# Designing a minibinder against a cyclophilin-like fold protein

The target is a cyclophilin-like fold protein from Actinomycetes, possibly one domain of a larger chain. Its site spans the strands at both ends of the sequence, a neighboring helix, and a surface of aromatic and charged side chains.

Target sequence: MVDVTLEEDNPTTRDLLTRLPTTLRLEEFAGREKIGYPSPGLIVEGSPGSDPEDGDLIYFTPWGNIGFYYDASGIDYSEKTIHLGSYDATPDQLAAFDDTDVTIEVVP

Starting binder, 91 residues: SRGLDLIEQGEDVLLRMRAVKSPLSPEERERLHFDIMKANFADRLAGVIEFLDGLTDEQIELYREILAMIRAAENVADLWAIQYKYAEPVQ

Here is the predicted structure of the unmutated complex.
Amino acid sequence: MVDVTLEEDNPTTRDLLTRLPTTLRLEEFAGREKIGYPSPGLIVEGSPGSDPEDGDLIYFTPWGNIGFYYDASGIDYSEKTIHLGSYDATPDQLAAFDDTDVTIEVVP
Amino acid sequence: SRGLDLIEQGEDVLLRMRAVKSPLSPEERERLHFDIMKANFADRLAGVIEFLDGLTDEQIELYREILAMIRAAENVADLWAIQYKYAEPVQ
């Protein structure tokens, strides 16, 4: 179980909240992040970009994926990287989801 | 909703992520994954071509070529190859 915190009020986080609870498949990308593809893609218009950091939850607009960054070194600010919030897990804890789906829900 | 109410009040929203068994067979999971990736890639890029202002003719042509490759993809590996090759071309 992983705690996730939405820390931004933007069109993208509001859209995500309308979809919860939801089920996603996560997969490894580039040795930097776990990613998932909400279907359909999230609203992006009006949401500012960010410079991702380790522990960030982001939405990457060109491919329509949510990302859980664990190695953001060398990645610069991009208008395409919308910051959503943060999560509390190690890469090993995220790897536990490689063979499963995940559900995401608002904590009551 | 509770989450929307909290975020509108300036509060952070706590979420919980948990592992769950898929009700789908491995083949069905891969097909769904492929369908979702392909749709997301194509929809995002088609939207950029149609609605984003300030693109040069060269950028539009490149994006149309990438979109054609996405639409021709037959499996997840094809989509991964496109994503890795063009991770930054879409701006």

All structures and outcomes here are computed, and none is measured experimentally. Each design is compared with the parent sequence, meaning the best so far, and its mutations carry forward only if it comes out ahead.

## Helix 1, the strand and the aromatic surface

Design 1 changes I to A at position 7 and R to P at position 18. Binder I7, in helix 1, rests against target E8, D9 and L17. Binder R18, in the strand, touches target M1, pairs backbones with T103 and forms a salt bridge with E105. The design falls far behind in the prediction. It has no reliable pose, so contacts cannot be read. Proline lacks the amide hydrogen used in strand pairing and alanine offers less packing surface, so either could be responsible.

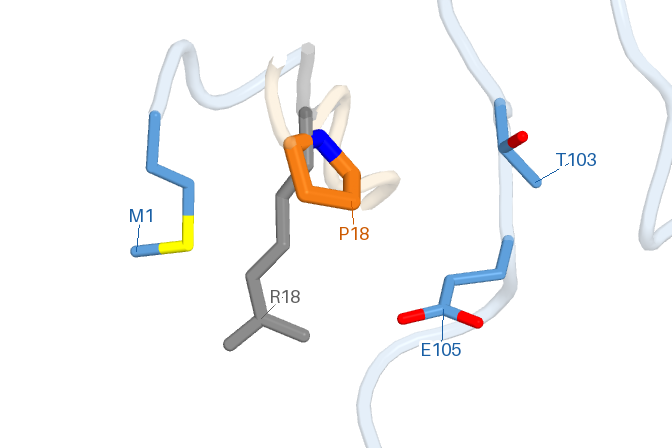
R to P at position 18 beside target M1, T103 and E105, with the old side chain gray, the new one orange and target residues blue. Each close-up shows one of several predicted models, with close polar atoms joined by dashes; a bond that most other predictions lack is treated as absent in the text.

Design 2 changes F to M at position 41 and Q to R at position 91. Binder F41, in helix 2, lies against target Y37 and W63, and the terminal Q91 against target K80. Predicted affinity is higher, and this becomes the parent sequence. Methionine keeps target W63, while arginine only grazes target F60, Y69, I75, S78 and K80. Binder N40 now meets target Y37, and binder V90 meets target W63. A flexible methionine may let its neighbors settle, though neither mutation is tested alone.

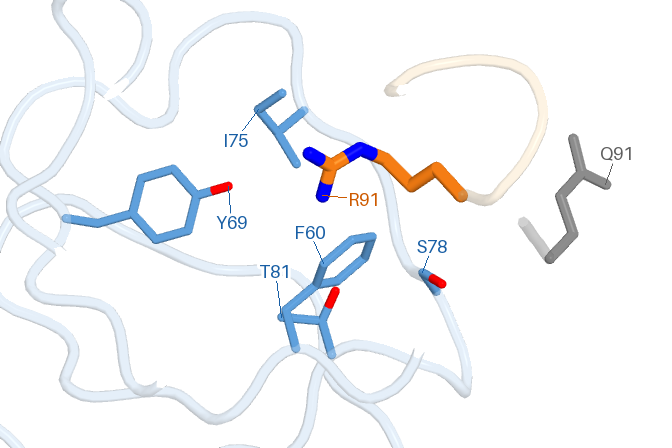
Q to R at position 91, with the old binder laid onto the new pose, near target F60, Y69, I75 and S78.

Design 3 changes R to I at position 16, R to L at position 18 and W to Y at position 80. Both arginines touch target M1, binder R16 also reaches target V107, and binder W80, in helix 4, covers target E27, F29 and I35. Predicted binding is essentially unchanged. Those contacts persist, isoleucine adds packing against target E105, and tyrosine hydrogen-bonds to target E27. Both strand positions keep their backbone bonds, which probably matter more than their charge.

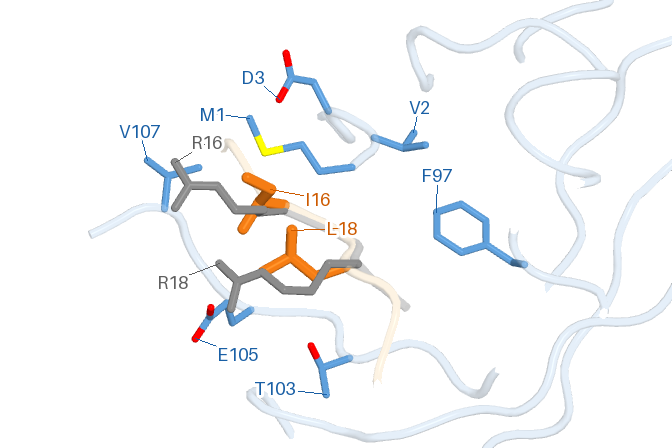
R to I at position 16 and R to L at position 18, near target M1, T103, E105 and V107.

Design 4 changes I to L at position 7 and A to M at position 87. Binder I7 sits among target E8, D9, R14 and L17, while binder A87, in helix 4, has no consistent partner. The pair is computed to be strongly unfavorable. Leucine retains only target D9 and L17, and methionine reaches target W63. Isoleucine's branching may fit better here, or methionine may crowd the aromatic surface.

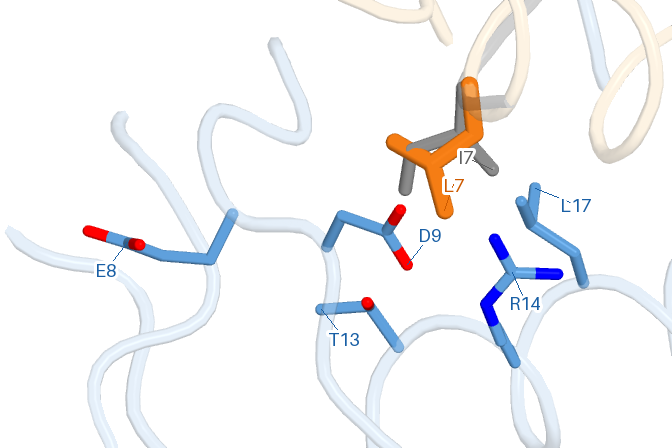
I to L at position 7, near target E8, D9, R14 and L17.

## Helix 2 and the strand edge

Design 5 changes R to N at position 29, M to Y at position 37 and Q to A at position 83. In helix 2, binder R29 lies against the like-charged target R25 and forms a salt bridge with D101, and binder M37 touches target Y37. Binder Q83, in helix 4, hydrogen-bonds to target Y37 and touches W63. Predicted affinity is much lower. Asparagine and alanine hardly reach the target. The new tyrosine contacts target E27 and Y37, while binder H33 loses target Y37. Both lost contacts and crowding by the ring are plausible causes.

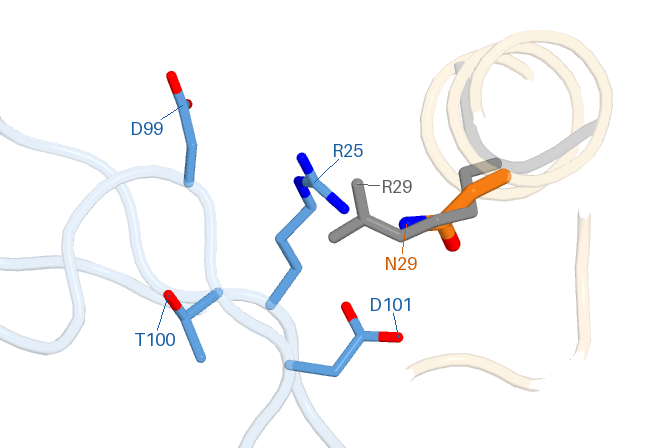
R to N at position 29, near target R25 and D101.

Design 6 changes R to W at position 29 and L to Y at position 45. The arginine contacts target R25 and D101, and the leucine, further along helix 2, skims target P62. These mutations are predicted to impair binding. Tryptophan keeps target R25 without the salt bridge, and tyrosine still only skims target P62. Binder N40, Y84 and V90 lose contacts, although binder R91 gains some. The bulky rings may shift how the helices sit.

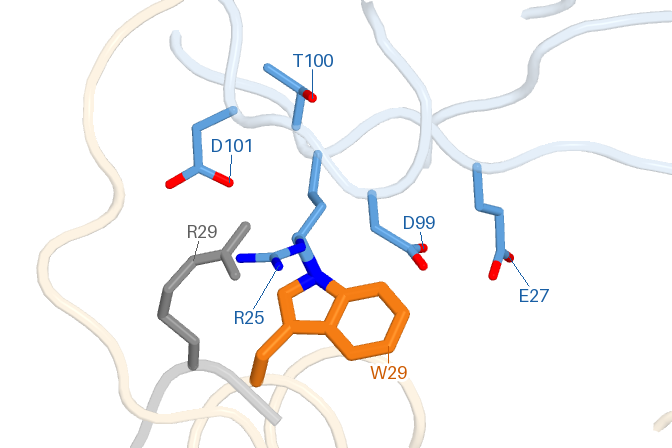
R to W at position 29, near target R25, E27 and D101.

Design 7 changes R to M at position 16 and M to Y at position 37. Binder R16 touches target M1 and V107 and pairs backbones with E105, while binder M37 touches target Y37. This design comes out far behind in the prediction. The new methionine keeps the strand pairing, and tyrosine again meets target E27 and Y37 as binder H33 loses target Y37. Since position 16 accepts isoleucine and design 5 shares this tyrosine, the ring is the likelier cause.

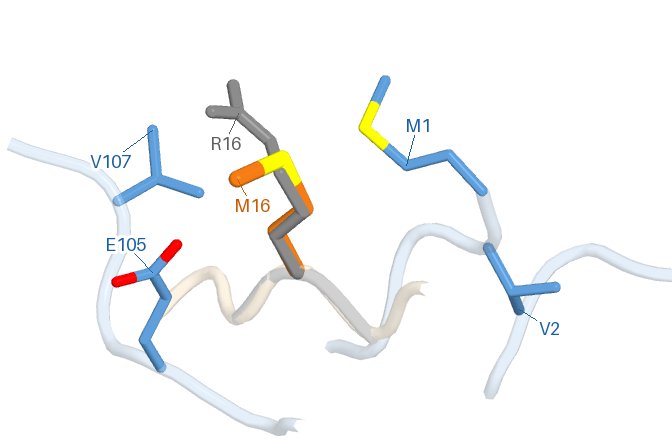
R to M at position 16, near target M1, E105 and V107.

Design 8 changes G to L at position 3, V to T at position 13 and I to W at position 70. Binder G3 (helix 1) and I70 (helix 3) brush target L17 and W63, respectively. Binder V13, in the strand, pairs backbones with target L6 and nestles against L17 and V106. The combination is predicted to impair binding severely. Threonine keeps only the backbone bond, and tryptophan finds no stable partner. Leucine contacts target L17 and T18, but binder L4 loses target R14 and L17. A hydroxyl in a nonpolar spot or a displaced helix 1 could explain the drop.

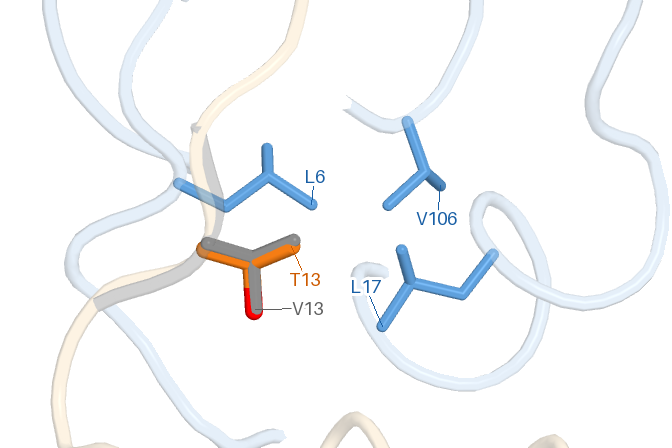
V to T at position 13, near target L6, L17 and V106.

## Helices 2 and 4 around target W63

Design 9 changes R to G at position 44 and Q to P at position 83. Binder R44, in helix 2, touches target V44 and T61 and bonds to the latter's backbone. Binder Q83 contacts target Y37 and W63. The design comes out ahead in the prediction and becomes the parent sequence. Neither new residue makes much contact, but binder L45 gains a backbone hydrogen bond with target P62, binder V48 packs against that proline, and binder N40 reaches target G64. Glycine and proline usually destabilize helices, yet removing the long arginine may let helix 2 approach the target loop.

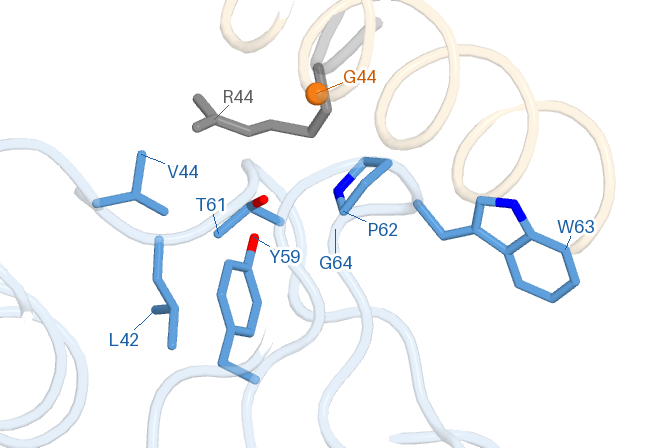
R to G at position 44, near target V44, T61, P62 and G64.

Design 10 changes H to Q at position 33, W to K at position 80 and P to Q at position 83. Binder H33, in helix 2, touches target R25 and Y37 and bonds to E27. Binder W80 rests on target F29 and W63, and the proline has no lasting contact. The mutations are predicted to improve binding, giving a new parent sequence. Binder Q33 keeps target R25, binder K80 forms a salt bridge with target E27, and binder Q83 touches target F29 and W63 and bonds to Y37. Charge pairing and a restored helical glutamine may both help.

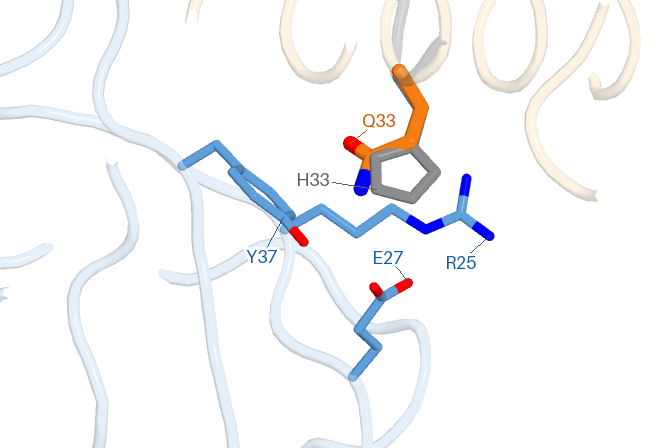
H to Q at position 33, near target R25, E27 and Y37.

## The strand and its adjoining loop

Design 11 changes V to E at position 20 and I to V at position 36. Binder V20, in the loop, pairs backbones with target D101 and lies along D101, V102 and T103. Binder I36, in helix 2, touches target Y37 and S39. Predicted affinity holds level. Glutamate keeps the backbone bond and hydrogen-bonds to target T103, perhaps offsetting lost packing, while valine retains isoleucine's partners.

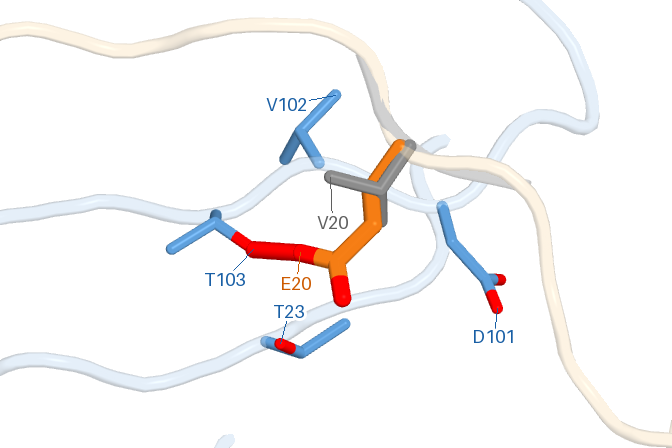
V to E at position 20, near target D101, V102 and T103.

Design 12 changes R to H at position 18 and R to Y at position 29, whose arginines form salt bridges with target E105 and D101, respectively. The prediction shows little difference. Histidine keeps the backbone bond to target T103, and tyrosine lies against target R25. Both salt bridges are gone, suggesting that neither is essential and that losing the one at position 29 does not alone explain designs 5 and 6.

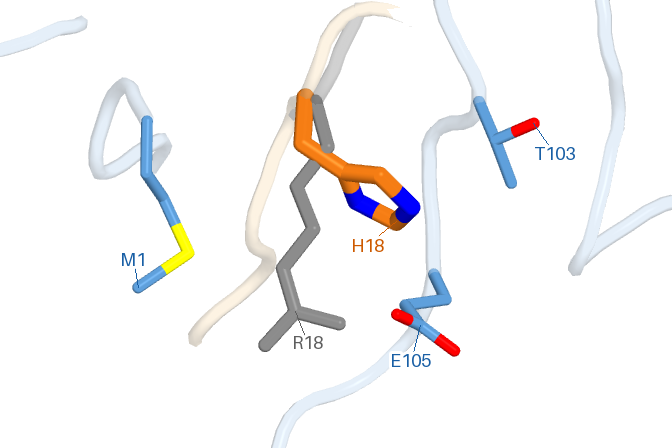
R to H at position 18, near target M1, T103 and E105.

Design 13 changes R to V at position 18 and Q to L at position 83. The arginine contacts target M1, T103 and E105, and the glutamine contacts target F29, Y37 and W63. The pair is computed to be neutral. Valine preserves strand pairing, and binder R16 takes over the salt bridge to target E105. Leucine loses the bond to target Y37 but keeps F29 and W63, so packing may suffice here.

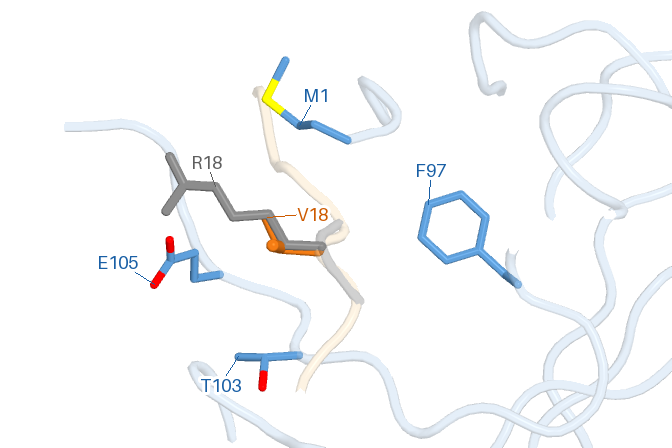
R to V at position 18, near target M1, F97, T103 and E105.

Design 14 changes L to N at position 14 and V to L at position 20. Binder L14, in the strand, touches target T5 and V107, and binder V20 touches target D101 through T103. Predicted binding stays about the same. Asparagine loses target T5, while leucine adds target T23. Both keep their backbone bonds, which likely explains the tolerance.

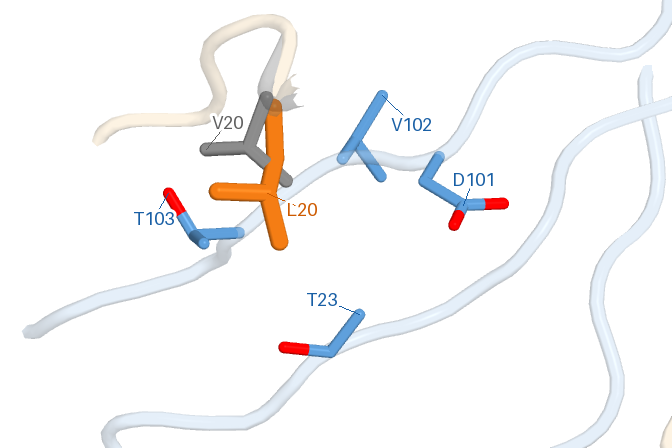
V to L at position 20, near target T23, D101, V102 and T103.

## The end of helix 4 and the charged rim

Design 15 changes G to S at position 44 and V to I at position 90. The glycine grazes target T61 and P62. The valine, in helix 4, sits against target F60, P62 and W63 and makes a backbone bond to K80. The design draws level in the prediction. Serine touches the target only lightly, and isoleucine keeps the packing while the bond to target K80 passes to binder R91. Serine is presumably small enough to let helix 2 stay close.

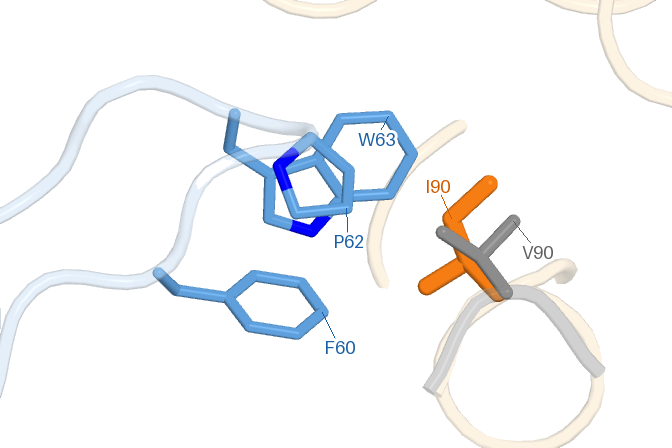
V to I at position 90, near target F60, P62 and W63.

Design 16 changes R to Y at position 18 and R to D at position 29, replacing the salt-bridge partners of target E105 and D101. Predicted affinity hardly moves. Tyrosine keeps the strand pairing and hydrogen-bonds to target E105. Aspartate pairs with target R25 but sits near D101, apparently swapping one mix of attraction and repulsion for another.

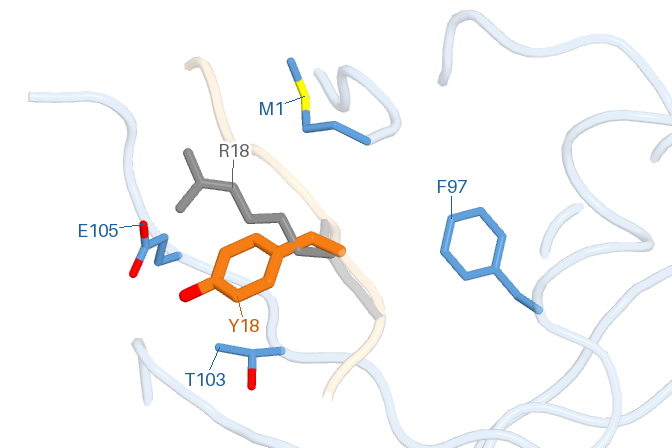
R to Y at position 18, near target M1, F97, T103 and E105.

Design 17 changes K to R at position 80 and V to I at position 90. The lysine pairs with target E27, and the valine rests on target F60, P62 and W63. Computed binding is comparable to that of the parent sequence. Both new residues keep these contacts, as expected when charge and nonpolar character are conserved.

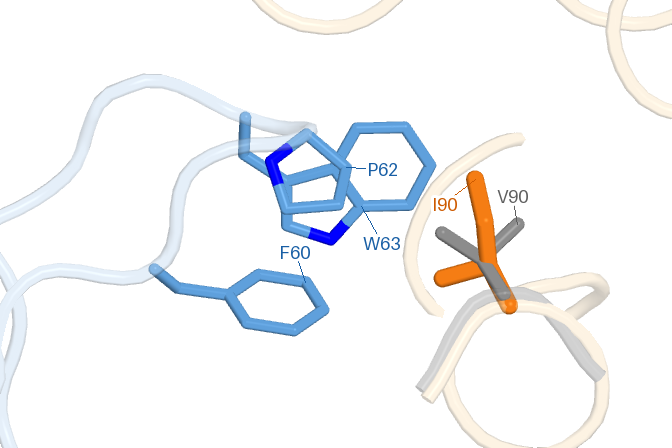
V to I at position 90, beside target F60, P62 and W63.

## The whole interface

Design 10 is the best overall, far ahead of the start in the prediction and with a confidently modeled interface. It carries H to Q at position 33, F to M at position 41, R to G at position 44, W to K at position 80 and Q to R at position 91.

Final sequence: SRGLDLIEQGEDVLLRMRAVKSPLSPEERERLQFDIMKANMADGLAGVIEFLDGLTDEQIELYREILAMIRAAENVADLKAIQYKYAEPVR

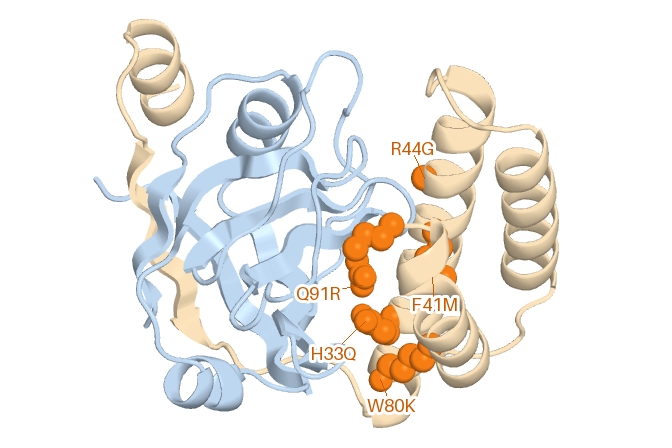
The final complex, with the target pale blue, the binder pale orange and side chains that differ from the start as orange spheres.

The predictions favor a binder strand that pairs with both terminal strands of the target. Binder L15 and M17 pack against nonpolar target residues including V2, V4, F97 and I104, although no design tests them. Binder positions 14, 16, 18 and 20 accept varied side chains when backbone pairing survives. Beside target L17, the favored designs keep binder I7 and V13, both branched and nonpolar.

Along the binder's helices, the predictions favor methionine at 37 and 41, a small residue at 44, a positive charge at 80 facing target E27, glutamine or leucine at 83, and valine or isoleucine at 90. Position 29 tolerates either charge.

They argue most clearly against proline in the strand and tyrosine at 37, and suggest caution with replacing binder I7, making position 13 polar, or adding bulk at 3, 45, 70 or 87. Because every design combines mutations, these preferences for individual positions remain inferences.